The binder, a nanobody, covered a mostly helical patch on a SWIM-type domain-containing protein from land plants. Leucine and valine side chains lay there among acidic, basic and polar ones, and a few loop residues completed the surface. All structures and outcomes described here came from computational prediction, and none was measured in a binding experiment.

Target sequence: MSASSLVADTVWKTIESTQSVTEEQLSILHFLFGKNLERATKIVDQRGVKKISGQPSGRSIFQVVGESRRKEEYFCFPEHYCACYSFFYDIVNRGEQLCCKHQLAARLAAALGAFIDVKVSDEQLALLLIKL

Starting nanobody: QLQLVETGGGLVKPGGSLRLSCVVSGFGIIFAIMAWVRQAPGKELEWVSSIRVASRDTYYEDSVKGRFTISTDNAKNTLYLQMSSLKPEDTAVYYCARGHLWDTDPEDIHWGQGTQVTVSS

Structure prediction before any mutation:
């Protein structure tokens, strides 16, 4: 486990617990993630993160709209998906460019409550998950 | 669509106070730099004050320091400028502007339509 991974995890947990972000935390995340963090904050402010929740189960997923002209949409499970695929890889292997910005956007939005809340039936949520 | 709408301008006597508001719709302001910029008749645009919304760091032009206070209400997606000890030279149209934290391109800045402040006996 790298020192950078431990620092990132601590910063995320603090943001999640306080539901706020400080300049110091933004500087740390910006040092670790570079332009992907810049892009993620733009996605969040452009209301590009939706939390889609099924009723009555309360199960949810995040949907992130990309910055591109075609507005590609990406489904994210911030804690599980990022931790399994991209988070460790991006920190260890610098130069990893892709999915990271969408995962960062979902994590920021979830931590700060800065998402569009969309409620659907559990049947409709299941249809979205099958499409994945 | 991103829209910025200023309100709160008006006519006030020297020494008086006004509070300007800028309601932002379409975009959030959490990761924005929000600013007030003014233009007096026949003059160029003059930066007045800025706030880095996430950190709440504030910045003021020297002539307004101590008299004006910039702030936000993030739940209402609104920027404020509390103006006190107003002087005739504060007379101007006041514009709200929004940029993103790391953007430096002027074309990425969005502007409101402005609100008139007139300080006169």
């Amino acid at each position: 486990m790298s020192a950078s991974s431990l620092v990132a995890d601590t910063v995320w947990k603090t943001i999640e617990s306080t539901q706020s972000v400080t300049e110091e935390q933004l500087s740390i995340l910006h040092f670790l993630f570079g332009k992907n963090l810049e892009r993620a904050t733009k996605i969040v402010d452009q209301r590009g993160v939706k939390k889609i929740s099924g009723q009555p189960s309360g199960r949810s997923i995040f949907q992130v709209v990309g910055e591109s002209r075609r507005k590609e949409e990406y489904f994210c499970f911030p804690e599980h998906y990022c931790a399994c695929y991209s988070f460790f890889y991006d920190i260890v292997n610098r130069g990893e460019q892709l999915c990271c910005k969408h995962q960062l956007a979902a994590r920021l939005a979830a931590a700060l409550g800065a998402f569009i809340d969309v409620k659907v039936s559990d049947e409709q949520l299941a249809l979205l998950l099958i499409k994945l | 669509q991103l829209q910025l709408v200023e309100t709160g301008g008006g006519l006030v006597k020297p020494g008086g106070s006004l509070r300007l508001s800028c309601v932002v719709s379409g975009f959030g302001i959490i990761f924005a730099i929000m600013a007030w910029v003014r233009q007096a008749p026949g003059k160029e645009l003059e930066w007045v004050s800025s706030i880095r919304v996430a950190s709440r760091d504030t910045y003021y032009e020297d002539s307004v320091k101590g008299r004006f206070t910039i702030s936000t209400d993030n739940a209402k997606n609104t920027l404020y400028l509390q103006m006190s000890s107003l002087k005739p030279e504060d007379t101007a149209v006041y514009y709200c502007a929004r940029g993103h934290l790391w953007d430096t391109d002027p074309e990425d800045i969005h502007w409101g339509q402005g609100t008139q402040v007139t300080v006169s006996s």

Residues are numbered sequentially along each chain, without an antibody numbering scheme. In the starting design, CDR1 gathered around the target's Asp45, which formed hydrogen bonds with the backbone of the binder's Gly28, Phe31 and Ala32. In the same loop, Phe27 rested on the target's Gln46, and Phe31 lay against a largely nonpolar patch. CDR2 faced the target's Glu23. From CDR3, Arg98 and Asp103 formed salt bridges with the target's Asp45 and Lys42, respectively, while His100 and Trp102 lay against its Thr41. Each round mutated the working design, meaning the best so far, and was compared with it.

Round 1 made G28R in CDR1, and the variant ranked far lower than the start. Gly28 had shared a backbone-to-backbone hydrogen bond with the target's Asp45, but with arginine the nanobody could not be placed reliably. A long, positive side chain may have been unwelcome near the target's Arg47, though there were no dependable new contacts to confirm this.

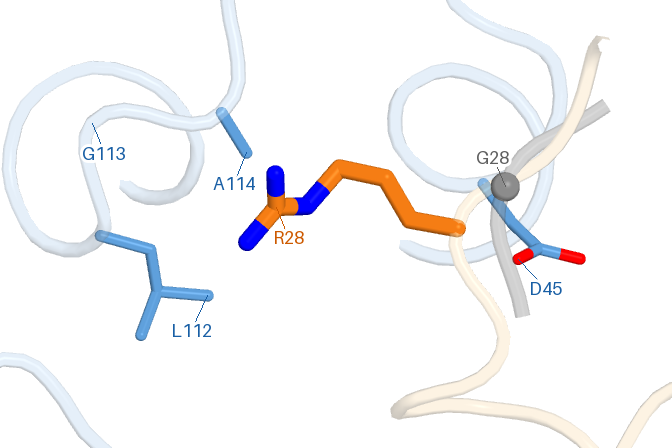
G28R is shown with the old residue in gray, the new one in orange, and the target's Asp45, Leu112, Gly113 and Ala114 in blue. The close-ups each come from a single predicted structure, whose polar contacts are dashed; the text counts only contacts that most of the models share.

In round 2, A54V in CDR2 ranked far higher. Alanine had only grazed the target's Val21 and Leu26, whereas valine packed against both. Its extra methyl groups probably filled a gap and shielded nonpolar surface from water, at little cost in flexibility. Val54 entered the working design.

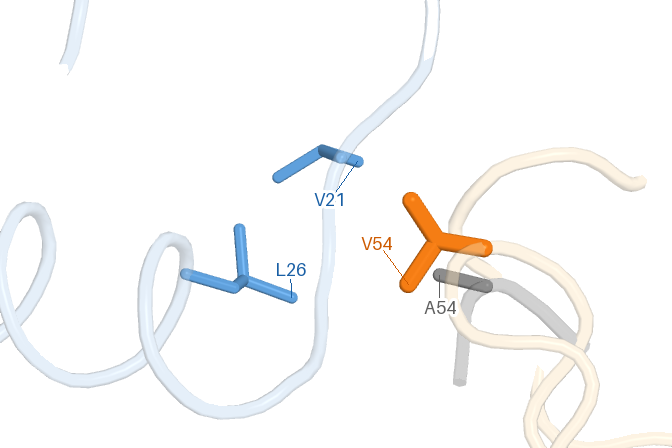
A54V is shown beside the target's Val21 and Leu26.

Round 3 tried I30L in CDR1, which left the ranking about where it was. The backbone hydrogen bond to the target's Asp45 persisted, and leucine added a contact with its Leu112. An extra nonpolar contact thus brought no evident gain, and Ile30 stayed.

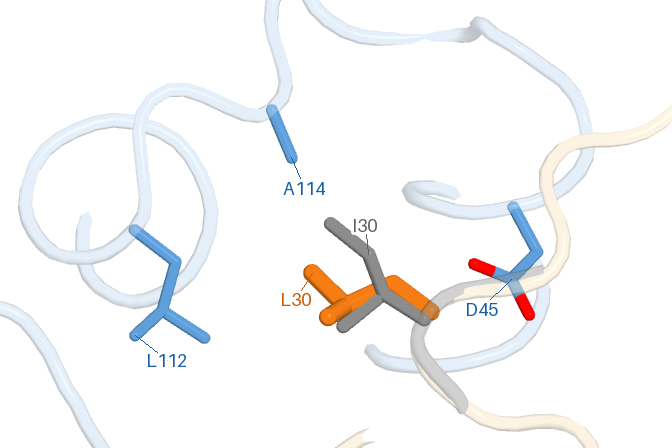
I30L appears with the target's Asp45, Leu112 and Ala114.

F31Q, the CDR1 mutation of round 4, ranked far lower. The phenylalanine had nestled among the target's Leu26, Thr41, Val44, Asp45, Leu108 and Leu112, and the glutamine variant yielded no trustworthy arrangement of the complex. A polar amide is costly to bury among leucines and valines, which likely made it a poor substitute for the ring. Phe31 was kept.

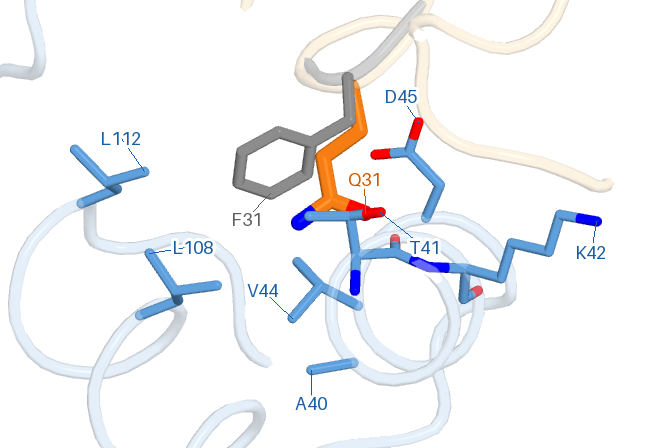
F31Q is laid onto the earlier design's pose, among target residues including Thr41, Val44, Asp45, Leu108 and Leu112.

Round 5 combined I30H in CDR1 with S55T in CDR2, and the pair ranked higher. The binder's new His30 kept the backbone hydrogen bond to the target's Asp45 and also leaned on its Ala114. Ser55 had touched and hydrogen-bonded to the target's Glu23, while Thr55 rested on the neighboring Thr22 instead. Either new contact could have helped, so the credit could not be divided. Both mutations were carried forward.

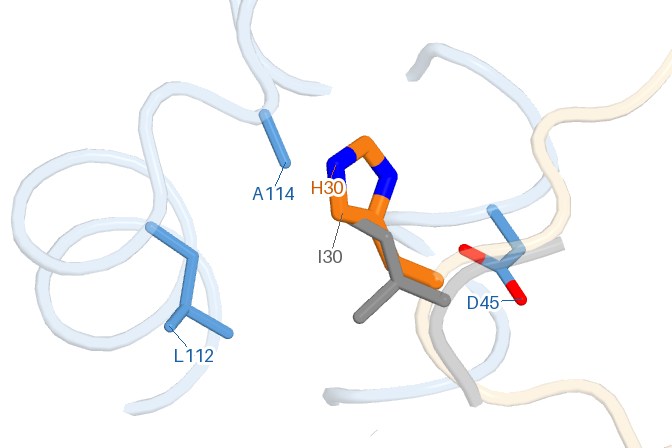
I30H is drawn with the target's Asp45, Leu112 and Ala114.

With F31Y in CDR1 and R52K in CDR2, round 6 ranked far lower. Tyrosine retained most of the ring's contacts and added a hydrogen bond to the backbone of the target's Leu108, but no longer packed against its Asp45. Lys52 preserved arginine's salt bridge to the target's Glu23 without the accompanying packing. Elsewhere, the binder's His30 reached the target's Leu112, and its His100 lost touch with Asp45. The added hydroxyl may have crowded a snug site, or the lysine may have fitted less well, and neither was kept.

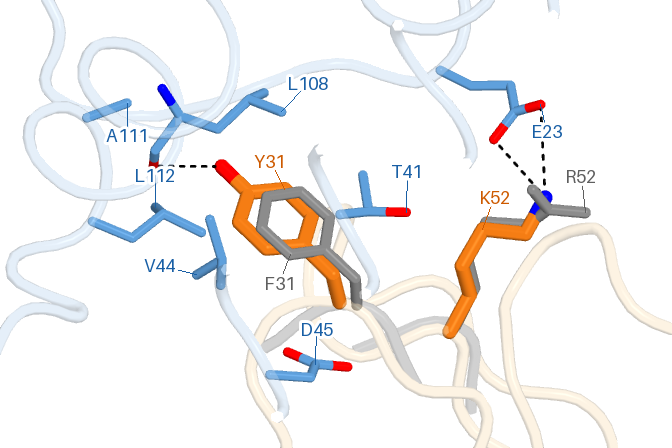
F31Y and R52K are shown with target residues including Glu23, Val44, Asp45, Leu108 and Leu112.

Round 7 paired F31N with R52K and also ranked far lower. The prediction gave no reliable placement, so the fate of the Phe31 packing and the Arg52 salt bridge could not be followed. By analogy with glutamine, a small amide in place of the ring was a plausible cause, although the lysine may have contributed. The working design stood unchanged.

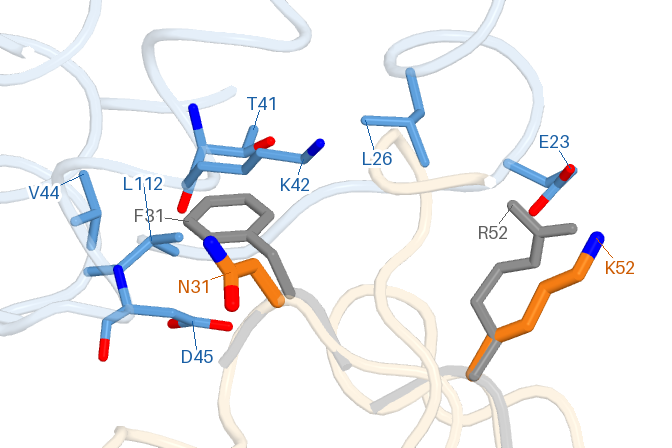
F31N and R52K are overlaid on the earlier design's pose, near target residues including Glu23, Leu26, Thr41, Val44 and Leu112.

Round 8 introduced F27Y and I29R, both in CDR1, and the result ranked far lower. Tyr27 lay on the target's Gln46 as phenylalanine had, and Arg29, like isoleucine, only brushed its Asp45. These contacts did not explain the drop, and both mutations were discarded.

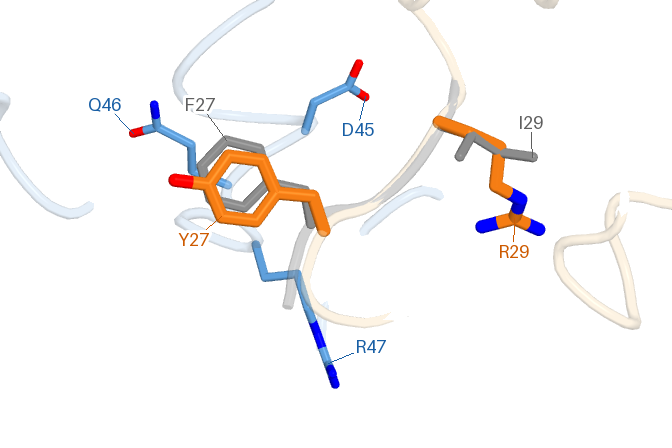
F27Y and I29R appear beside the target's Asp45, Gln46 and Arg47.

In round 9, the CDR3 mutation W102H ranked far lower. Tryptophan had stretched across the target's Leu26, His30, Leu37, Glu38 and Thr41, of which histidine reached only Glu38 and Thr41. It gained a hydrogen bond to that threonine, but the binder's His100 lost its own. The smaller, more polar ring apparently could not replace the broad cover of the indole, so Trp102 remained.

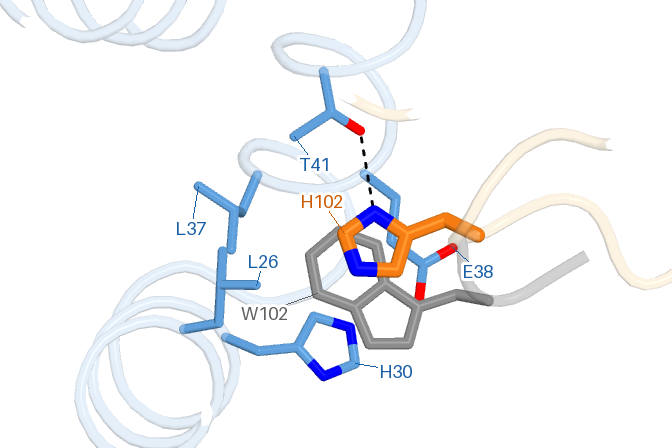
W102H is shown against the target's Leu26, His30, Leu37, Glu38 and Thr41.

Round 10 brought together F31M in CDR1 and D57E in CDR2, giving a variant that ranked far lower. Methionine kept much of phenylalanine's packing but missed the target's Leu112, and binder positions 30 and 31 both lost their backbone hydrogen bonds to its Asp45. Glu57 packed against the target's Glu23, the binder's Thr55 hydrogen-bonded to that same residue, and its Leu101 met the target's Thr41. These gains did not compensate. A flexible chain may have braced CDR1 less well than a ring, and position 57 still set one acid beside another. Neither mutation was retained.

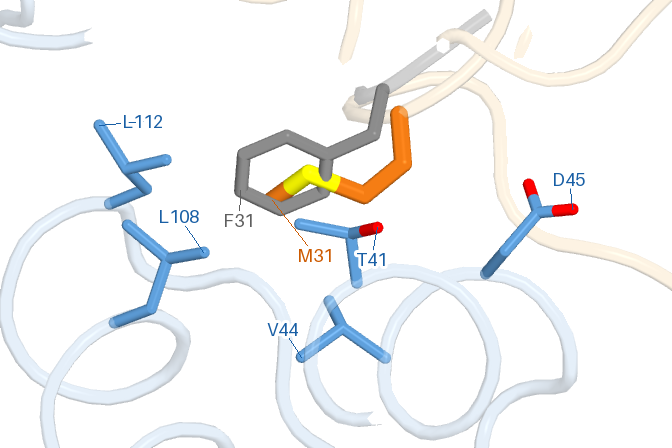
F31M is drawn among the target's Thr41, Val44, Asp45, Leu108 and Leu112.

G26A in CDR1 and D57V in CDR2 made up round 11, which ranked higher. The binder's Gly26 had scarcely reached the target's Arg47, whereas Ala26 formed a backbone hydrogen bond with it. Asp57 had held a negative charge close to the target's Glu23. Valine packed against that glutamate instead, and the binder's Thr55 gained a hydrogen bond to it. Relief of charge repulsion was a reasonable explanation, but the new bond in CDR1 could also have mattered. Both mutations joined the working design.

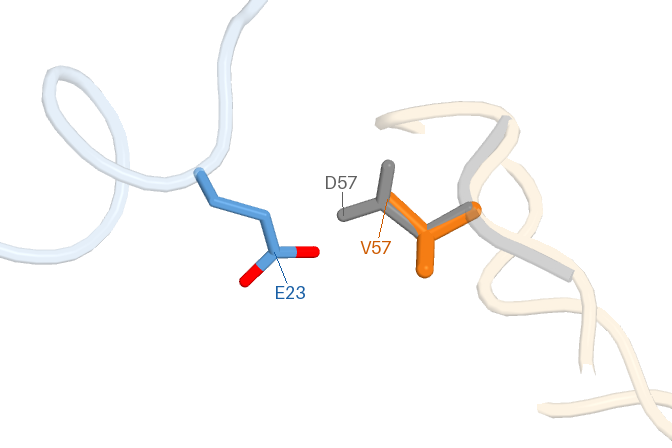
D57V is shown next to the target's Glu23.

Round 12 tested G28L in CDR1 with T55D in CDR2, and this combination ranked lower. Leu28 kept the backbone bond to the target's Asp45 and added packing against its Asp45, Arg47 and Ala114, while the binder's His30 picked up the target's Leu112. Asp55 lost threonine's contact with the target's Val21 and hydrogen-bonded to the backbone of Glu23, against which the binder's Val57 no longer packed. Returning an acid to this neighborhood may have outweighed the added contacts, though the leucine could not be cleared of blame. The pair was dropped.

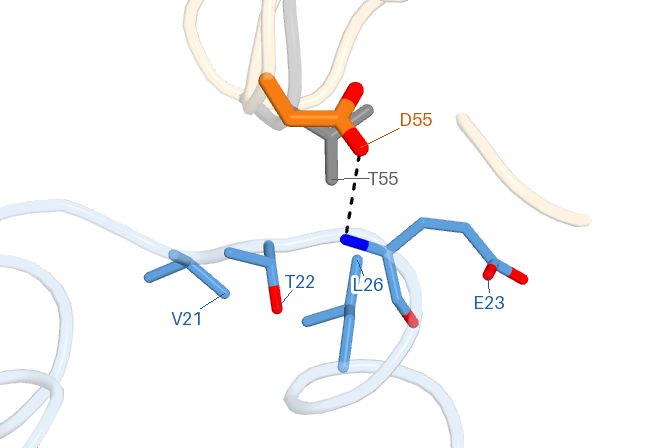
T55D appears with the target's Val21, Thr22, Glu23 and Leu26.

Round 13, F27M in CDR1, ranked about level with the working design. Methionine lay against the target's Asp45, where phenylalanine had used its Gln46. One contact seemed to substitute for the other, suggesting that this position did not require a ring. With nothing gained, Phe27 stayed.

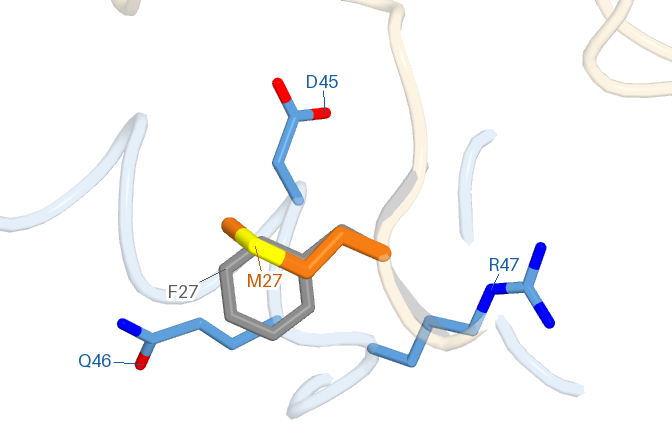
F27M is shown alongside the target's Asp45, Gln46 and Arg47.

In round 14, the adjacent CDR2 mutations V54L and T55M ranked far lower. Val54 by then packed only against the target's Val21, and leucine extended to its Leu26 and Leu112 as well. Met55 touched the target's Glu23 and Leu26 but gave up Val21, Thr22 and the hydrogen bond to Glu23. The binder's His30 gained a contact with Leu112, while its Arg52 and Val57 both stopped packing against Glu23. The longer side chains may have pushed CDR2 out of its fit around that glutamate, and both were set aside.

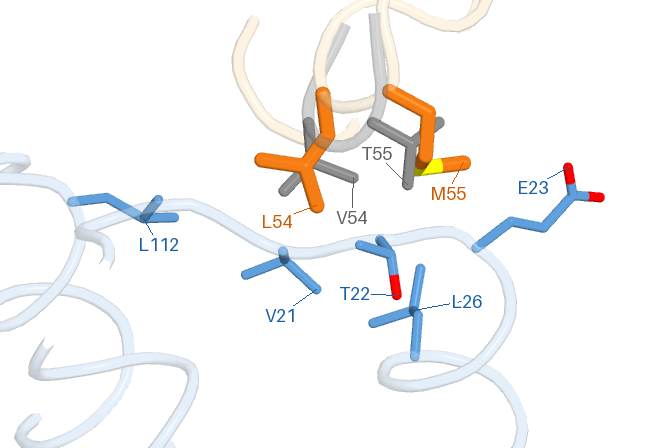
V54L and T55M are drawn with the target's Val21, Thr22, Glu23, Leu26 and Leu112.

Round 15 made G28H in CDR1 and V54I in CDR2, with no real change in rank. His28 preserved the backbone bond to the target's Asp45 and settled against both it and Arg47. Ile54 held on to the target's Val21 and added its Leu112. Unless opposing effects canceled, both positions had some room, so bulk alone was unlikely to explain the earlier result with Arg28. The working design kept Gly28 and Val54.

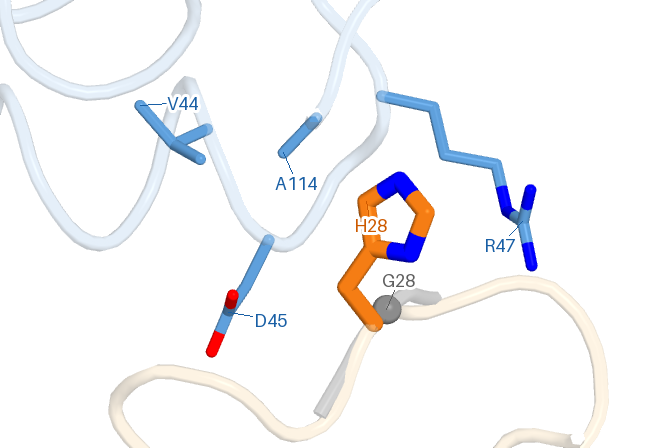
G28H is shown near the target's Val44, Asp45, Arg47 and Ala114.

H30L in the binder's CDR1, tried in round 16, ranked much the same as the working design. The backbone bond to the target's Asp45 survived, while the side chain traded the target's Ala114 for its Leu112. Leucine had now matched both isoleucine and histidine here, which hinted that S55T mattered more in round 5, although it was never tested alone. The histidine stayed.

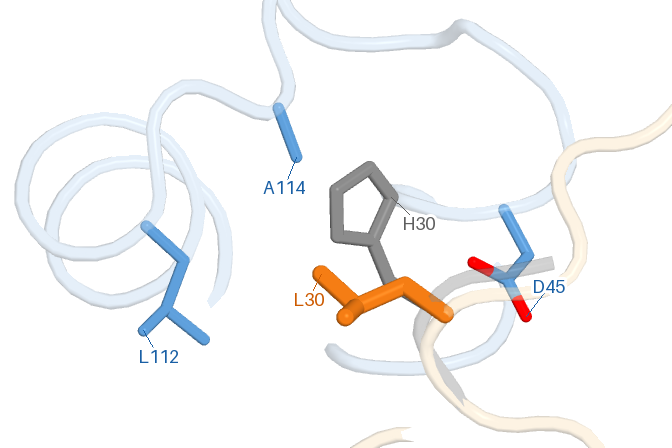
H30L appears beside the target's Asp45, Leu112 and Ala114.

The best design overall was the one from round 11. It carried G26A, I30H, A54V, S55T and D57V, ranked far higher than the start, and had a confidently predicted interface.

Final nanobody: QLQLVETGGGLVKPGGSLRLSCVVSAFGIHFAIMAWVRQAPGKELEWVSSIRVVTRVTYYEDSVKGRFTISTDNAKNTLYLQMSSLKPEDTAVYYCARGHLWDTDPEDIHWGQGTQVTVSS

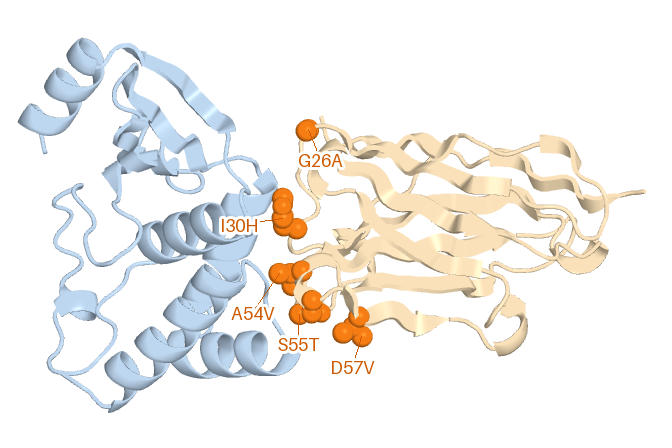
The whole final complex is shown with the target in pale blue, the binder in pale orange, and the side chains that differ from the start as orange spheres.

Against this target, the predictions favored a binder anchored by aromatic side chains: Phe31 on the patch around the target's Val44, Leu108 and Leu112, and Trp102 across its Leu26, His30 and Leu37. Every variant that replaced either anchor ranked far lower, although only F31Q and W102H were tested alone. Around them, the best design held the target's Asp45 with the CDR1 backbone and Arg98, its Thr41 with His100, and its Lys42 with Asp103.

In CDR2, the predictions favored compact, branched side chains. Valine at 54, against the target's Val21, gave the clearest single gain, and isoleucine seemed acceptable there. Uncharged Thr55 and Val57 flanked the target's Glu23, leaving Arg52 to pair with its charge, though each arrived with a partner mutation, in Val57's case the Ala26 that bonded to the target's Arg47. Binder positions 27 and 30 tolerated some variety. The changes to avoid were polar replacements for the anchors and arginine at 28 and, on the weaker evidence of paired mutations, acids near Glu23, longer side chains at 54 and 55 together, and F27Y with I29R.